Client: My target is a PAS domain S-box protein from Deinococcus, possibly just one domain of it: MPDRETQLFVAMFKKSPIGMALVSPLGRFMSVNDTLCTLLGYPREKLLTLTFQDITHPDDLDADLGLLRQLLEGDIPQYEMRKRYFHADGHEIWAQLNVSMILSDDGSPSFFVSQIQALPTAPG

My starting binder is this nanobody: QVQLQESGGGLVQAGGSLRLSCAASGSDVSLSAITWYRQAPGKQREWVATMMPGGIKLYASSVEGRFTLSRDNAKNTVYLQMNSLKPEDTAVYYCNLQDDLDSYWGQGTQVTVSS

Predicted structure:
Amino acid sequence: MPDRETQLFVAMFKKSPIGMALVSPLGRFMSVNDTLCTLLGYPREKLLTLTFQDITHPDDLDADLGLLRQLLEGDIPQYEMRKRYFHADGHEIWAQLNVSMILSDDGSPSFFVSQIQALPTAPG
Amino acid sequence: QVQLQESGGGLVQAGGSLRLSCAASGSDVSLSAITWYRQAPGKQREWVATMMPGGIKLYASSVEGRFTLSRDNAKNTVYLQMNSLKPEDTAVYYCNLQDDLDSYWGQGTQVTVSS
């Protein structure tokens, strides 16, 4: 990409008012914006050592994995859900999660693009 | 430096079983995502099953209940136990290891299910 276009995409990621992440196929946070770090209460360097499984409430993990299976199988092009994350201090955060998958040229998953928006109160 | 060796393929009659092995060197299977794919002639490669770090297992709907993933950390090997095989399971099965953004493939092992 041209340097200008790359700079614009980086700015969009960094300035986004919702949390954004690139997540590896093994579930590890590869890249996170400041909004996500603030939402979850982790320094960037610590968040990049975690997986989404580490910080997903256990009661919500099976639903997330169920949607992930459908995404991997090709049944859906993306998924969304509301789930609880654990903040670094241990309290629960309700968030809207949106996930899409980017494939490598060989057809395996390259990474997941996650958008994570805090909800002001528990849904429902 | 990461190398994968699949084995365990072969010819089996419908209703039979096979166990595929994916032995890894140069990376720890317990810290990686290990995925089985399959590809029949003239078809697109199909996701079959994934073993996540920490032991979470995901299966395609076409194989769930018939195929089972397991891992032997001492041998650095992931297995795919395939039961109740059908002719539709005939394919070359590929093991894939993903370590963050790096992806590694084995050469594949042929599974042929005769009716």
């Amino acid at each position: 990409m041209p340097d200008r276009e790359t700079q614009l995409f980086v700015a969009m990621f960094k300035k986004s008012p919702i949390g954004m992440a690139l997540v590896s196929p093994l579930g590890r946070f590869m890249s996170v914006n400041d909004t996500l770090c603030t939402l979850l209460g982790y320094p960037r360097e610590k968040l990049l050592t975690l997986t989404f499984q580490d910080i997903t409430h256990p009661d919500d993990l099976d639903a997330d994995l169920g949607l992930l299976r459908q995404l991997l199988e090709g049944d859906i092009p993306q998924y969304e859900m509301r789930k609880r994350y654990f903040h670094a201090d241990g309290h629960e955060i309700w968030a809207q999660l949106n996930v899409s998958m980017i494939l490598s040229d060989d057809g395996s998953p390259s990474f997941f693009v996650s958008q994570i928006q805090a909800l002001p109160t528990a849904p429902g | 430096q990461v190398q994968l060796q699949e084995s365990g393929g072969g010819l089996v009659q419908a209703g039979g079983s096979l166990r595929l092995s994916c032995a890894a060197s140069g990376s720890d299977v317990s810290l990686s995502a290990i995925t089985w794919y399959r590809q029949a002639p003239g078809k697109q490669r199909e996701w079959v099953a994934t073993m996540m770090p920490g032991g979470i297992k995901l299966y395609a709907s076409s194989v769930e209940g018939r195929f089972t993933l397991s891992r032997d950390n001492a041998k650095n090997t992931v297995y795919l136990q395939m039961n109740s095989l059908k002719p539709e399971d005939t394919a070359v099965y590929y093991c894939n290891l993903q370590d963050d953004l790096d992806s590694y493939w084995g050469q594949g092992t042929q599974v042929t299910v005769s009716s």

Where does it sit?

Consultant: The site combines helical target residues, including L65, L68, R69, L72 and E73, with loops around L26, R28 and S104 to P109, and strand residues M30, S110 and F111. Numbering runs sequentially along each chain, without an antibody scheme. All structures and binding outcomes here are computer predictions rather than measurements. Each step mutates the template, meaning the best design so far.

Client: Take D99S with D100S in CDR3. Binder D99 grazes target L26 and R28, and D100 forms a salt bridge with R28. What does the pair do to binding?

Consultant: Predicted binding becomes weaker, and the variant cannot be placed reliably. Losing negative charge near R28 may be responsible, though the two mutations cannot be separated.

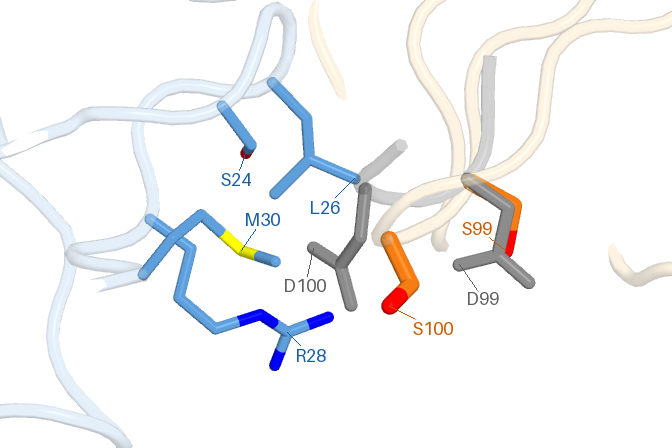
D99S and D100S overlaid on the template's pose near target L26, R28 and M30, with old side chains gray, new ones orange and target residues blue. These views use one predicted model apiece and draw its polar contacts as dashes; the discussion ignores those that don't recur across predictions.

Client: In CDR2, I56 rests on target L65 and L58 on target L68. Suppose we introduce I56D and L58Y?

Consultant: Binding is expected to weaken, and no dependable pose emerges. A charge and a larger, more polar ring probably suit this leucine patch poorly, but either could be at fault.

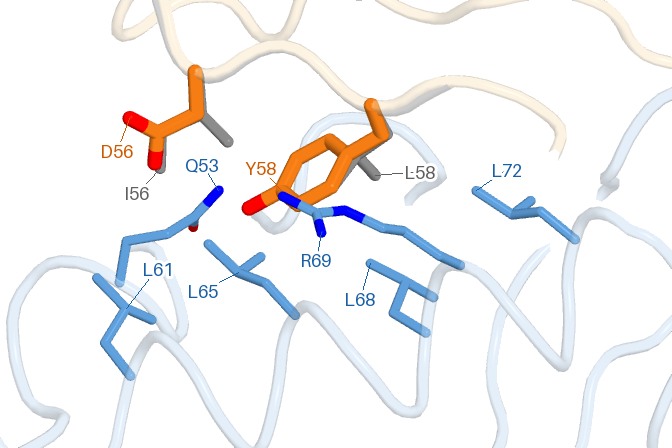
I56D and L58Y overlaid on the template's pose, near target L65, L68 and L72.

Client: P53, also in CDR2, lies against target L26. Would P53D bind better or worse than the template?

Consultant: Far better, by prediction, so it becomes the template. D53 makes a backbone-to-backbone hydrogen bond with L26 and touches L26 and T51 on the target. Unlike proline, aspartate has a backbone NH to donate, which may help seat the loop. Binder A33 also gains target P25, and M52 gains target F52 and L68. Two links are lost: binder R45 to the target D106 backbone, and binder D100 to R28.

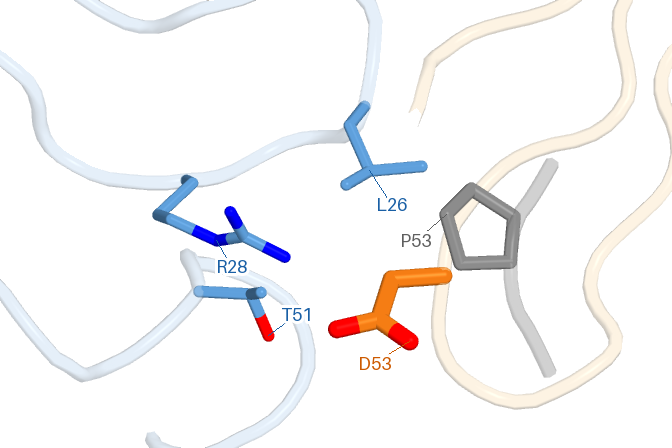
P53D beside target L26, R28 and T51.

Client: D53 now holds target L26 and T51, while L101 in CDR3 touches target F111. Does D53R with L101P enhance affinity?

Consultant: No, predicted affinity is diminished. R53 puts a positive charge near target R28, and P101 has no lasting target contact, although binder D100 regains its salt bridge. Repulsion and lost hydrophobic contact could both contribute.

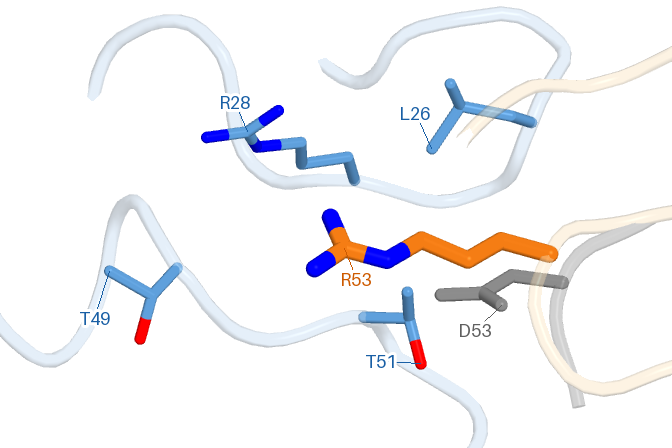
D53R near target L26, R28 and T51.

Client: Binder L58 sits against target L65 and L68. How would you class L58M: stronger, weaker or unchanged?

Consultant: Weaker, as modelled. Methionine keeps both contacts and also reaches target R69 and L72, so the contacts don't explain the loss. Touching more residues need not mean fitting better.

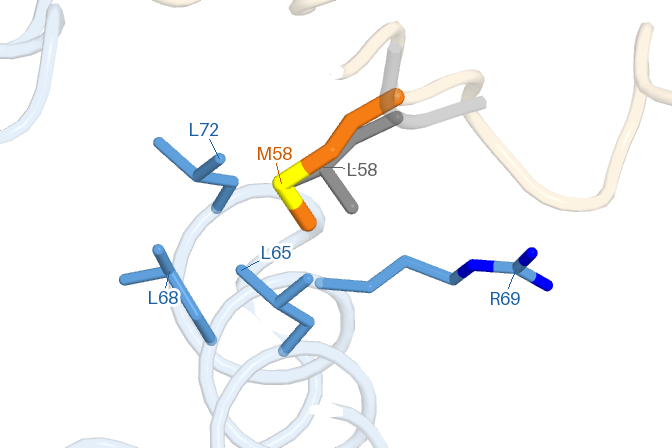
L58M among target L65, L68, R69 and L72.

Client: Binder L101 leans on target F111. What consequence does L101V have?

Consultant: Essentially none for predicted binding, so leucine stays. Valine still reaches F111, and binder Q98 adds a hydrogen bond to the target S110 backbone. A smaller aliphatic side chain seems sufficient.

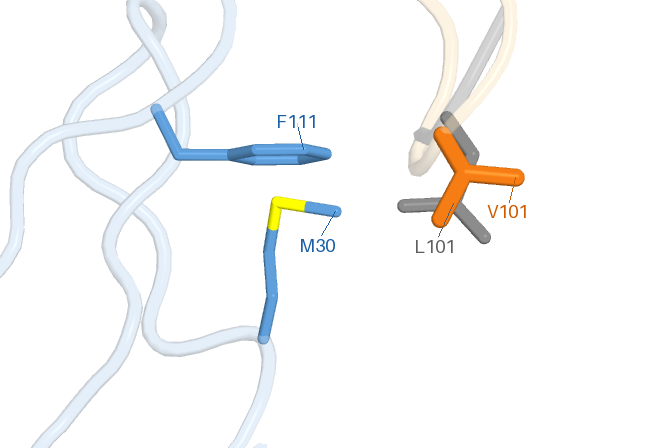
L101V with target M30 and F111.

Client: Binder I56 touches target Q53 and L65, and L58 touches L65 and L68. What would happen with I56L and L58F?

Consultant: Binding is predicted to weaken sharply, with no trustworthy pose. Both residues remain hydrophobic, which suggests that shape matters against this helix, whether the trouble is the shifted branch at 56 or the ring at 58.

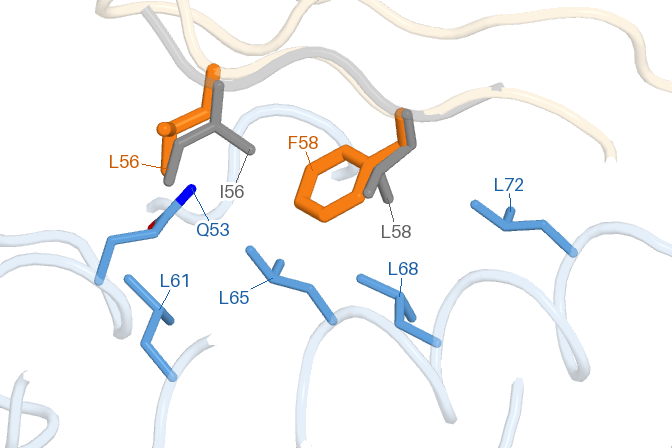
I56L and L58F overlaid on the template's pose, near target Q53, L65, L68 and L72.

Client: In CDR3, Q98 contacts target P25, and D100 only brushes target M30 and F111. Is Q98H with D100F better or worse?

Consultant: Better in the prediction, and both are carried forward. H98 hydrogen bonds to target S104, S108 and the P109 backbone, and lies along S108 to S110. F100 settles against M30 and F111, nonpolar partners that plausibly suit a phenyl ring more than a carboxylate. This step alone cannot divide the credit.

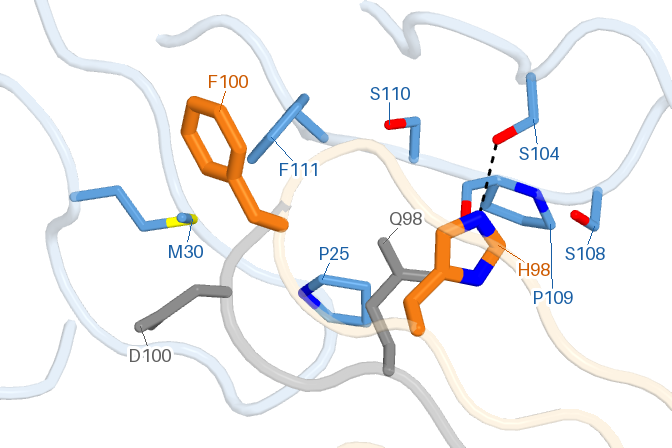
Q98H and D100F with target M30, S104, S108, P109 and F111.

Client: L31 in CDR1 skims target L26, and M52 in CDR2 nestles among target L26, F52 and L68. Do L31N and M52S together raise affinity?

Consultant: No, computed affinity falls steeply, and the binder finds no convincing placement. Serine is probably too small and polar to replace methionine in that hydrophobic cluster, though L31N changes alongside it.

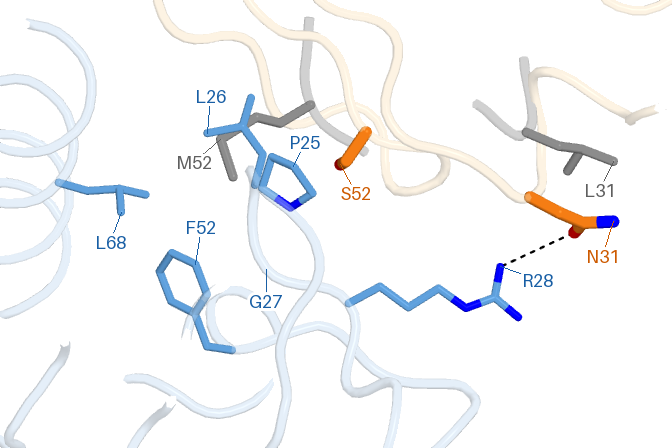
L31N and M52S near target L26, R28, F52 and L68.

Client: With binder M52 still against target L26, F52 and L68, is M52Y stronger, weaker or no different?

Consultant: Much weaker, by prediction, and its pose is uncertain. A rigid, bulky ring may not fit where flexible methionine does.

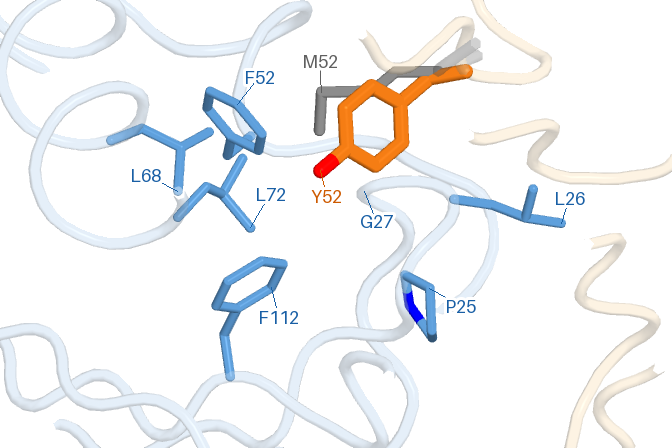
M52Y near target L26, F52, L68 and L72.

Client: What does L31N do by itself, given that binder L31 makes only glancing contact with target L26?

Consultant: Predicted binding becomes stronger, and N31 joins the template. Its hydrogen bond to target R28 suggests that a polar group is more useful here than leucine. The binder's S30 backbone also bonds to R28, its L101 backbone bonds to target S104, and R45 recovers the target D106 backbone. This points to M52S as the likely problem in the earlier pair.

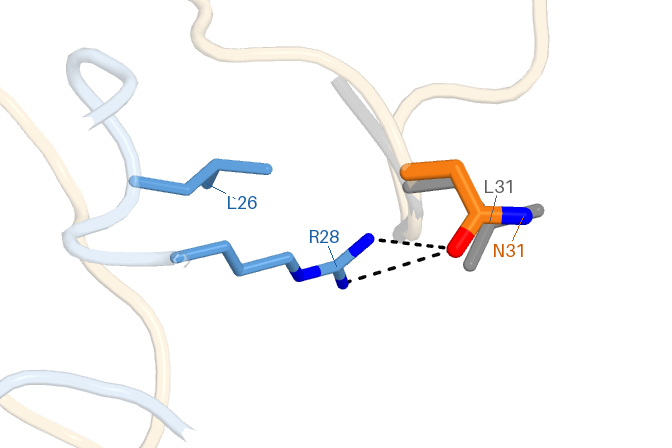
L31N beside target L26 and R28.

Client: Binder F100 covers target M30 and F111, and its backbone bonds to target S110. Suppose we revert it with F100D?

Consultant: Binding is expected to weaken. Aspartate only just reaches M30, and binder S30 and N31 lose their hydrogen bonds to R28. A few contacts appear elsewhere, but apparently cannot replace the ring's hydrophobic packing.

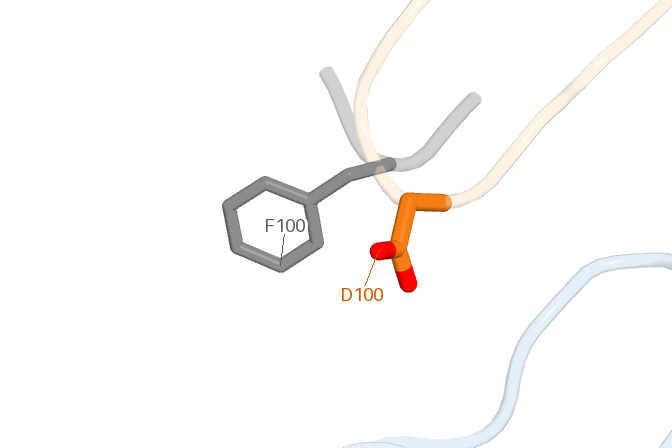
F100D with the old binder overlaid on the new pose, and no target residue near enough to draw.

Client: In this template, D53 bonds to the target L26 backbone, touches T51 and forms a salt bridge with R28. Binder G54 has no regular contact. How does D53P with G54R compare?

Consultant: Far worse, as modelled. R54 touches target Q53 and bonds to its backbone, but P53 keeps only a contact with L26. Binder S30 and N31 also release R28, and M52 leaves target F52. Losing aspartate's interactions is a likely cause, although R54 may contribute.

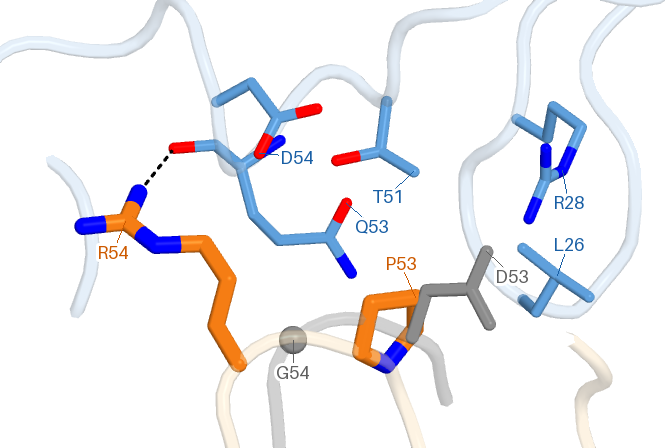
D53P and G54R near target L26, R28, T51 and Q53.

Client: Starting from those same contacts with target L26, R28 and T51, does D53N improve affinity?

Consultant: No, predicted affinity is greatly reduced, and no reliable pose is found. Asparagine has a similar size and keeps the backbone NH, so the negative charge beside R28 probably matters in its own right.

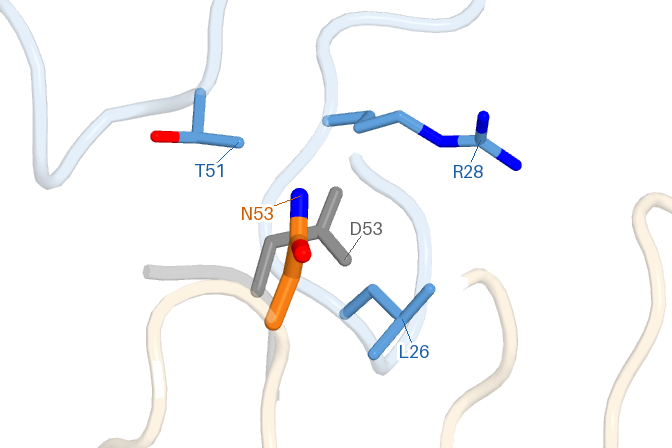
D53N near target L26, R28 and T51.

Client: In CDR3, L101 touches target F111 and bonds through its backbone to S104, while S103 hydrogen bonds to target D106 and S108. Is L101Y with S103D stronger, weaker or unchanged?

Consultant: Much weaker in the prediction. Y101 keeps F111 but loses the backbone bond, and D103 merely brushes S104 and S108. The binder's bonds from S30 and N31 to R28, and from R45 to D106, also vanish. Aspartate may be repelled by target D106, but tyrosine's bulk could share the blame.

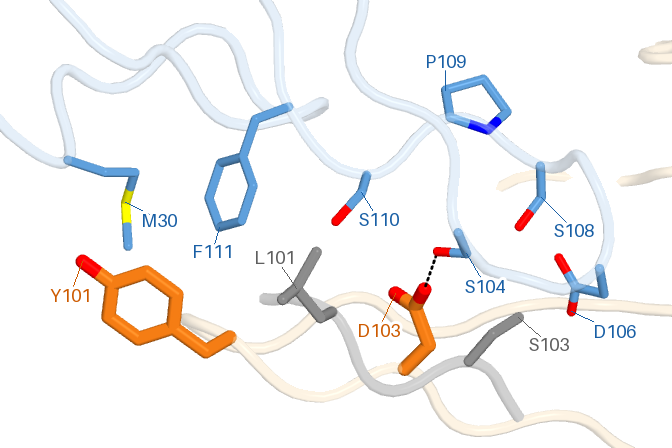
L101Y and S103D near target S104, D106, S108 and F111.

Client: What is the effect of L101N alone, at that same contact with target F111 and S104?

Consultant: Modelled binding becomes weaker. N101 holds no persistent target contact, and binder H98 loses target S108 while gaining a bond to the S110 backbone. Since valine is tolerated, nonpolar character probably matters more here than length.

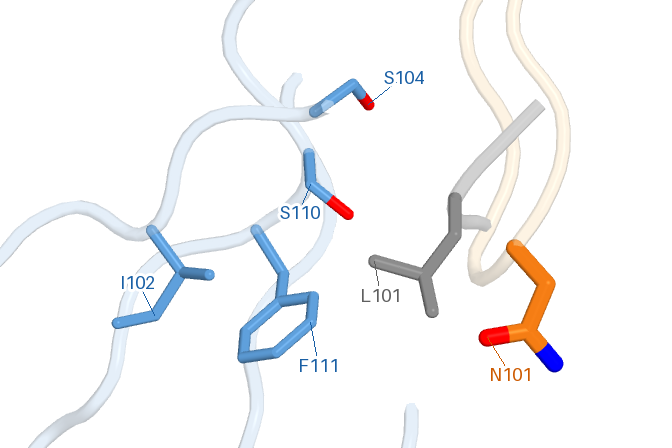
L101N near target S104, S110 and F111.

Client: Binder H98 bonds to target S104, S108 and the P109 backbone, and also touches S110. What if we introduce H98Q?

Consultant: Little change is predicted, so histidine stays. Glutamine also bonds to S104 and S108 and touches P109 and S110, so either polar residue seems to serve. Together with F100D, this suggests that phenylalanine supplies most of the benefit of Q98H with D100F.

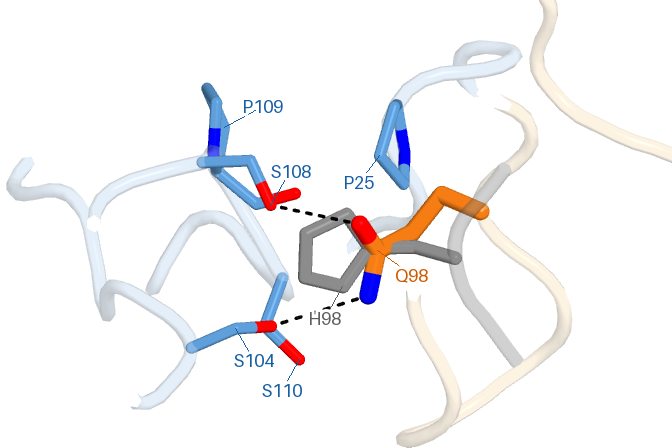
H98Q with target S104, S108, P109 and S110.

Client: Which design is best overall?

Consultant: The one carrying L31N, P53D, Q98H and D100F. It is predicted to bind far better than the start, with moderate confidence in the interface: QVQLQESGGGLVQAGGSLRLSCAASGSDVSNSAITWYRQAPGKQREWVATMMDGGIKLYASSVEGRFTLSRDNAKNTVYLQMNSLKPEDTAVYYCNLHDFLDSYWGQGTQVTVSS

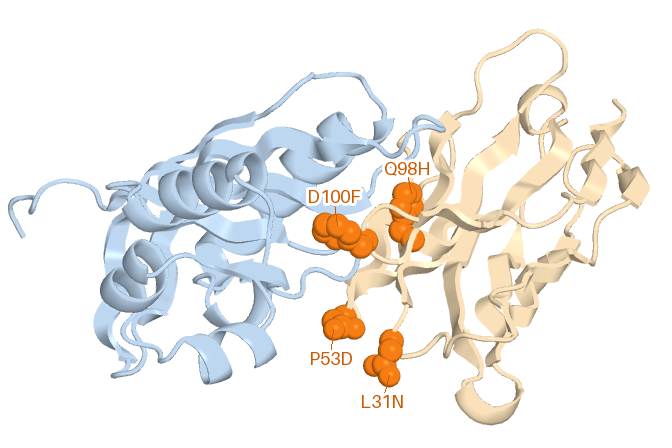
The whole final complex, with the target pale blue, the binder pale orange and side chains that differ from the start as orange spheres.

Client: So what does this target want from a binder?

Consultant: Around target L26 and R28, the predictions favor aspartate at binder 53, offering a backbone hydrogen bond and a negative charge, with asparagine at 31 as another partner for R28. Against the hydrophobic surface of target L26, F52, L65 and L68, they favor keeping binder M52, I56 and L58.

In CDR3, they favor phenylalanine at 100 over target M30 and F111, leucine or valine at 101, and histidine or glutamine at 98 facing target S104 and S108. Binder S103 and framework R45 and W105 bond to target D106, while framework W47, A60 and S61 meet the helix around target E73, though those framework positions remain untested.

The predictions argue against asparagine at 53, tyrosine at 52, methionine at 58, aspartate at 100 and asparagine at 101. With less certainty, because the evidence comes from paired mutations, they also discourage proline or arginine at 53, serine at 52, rings at 58 and negative charge at 103.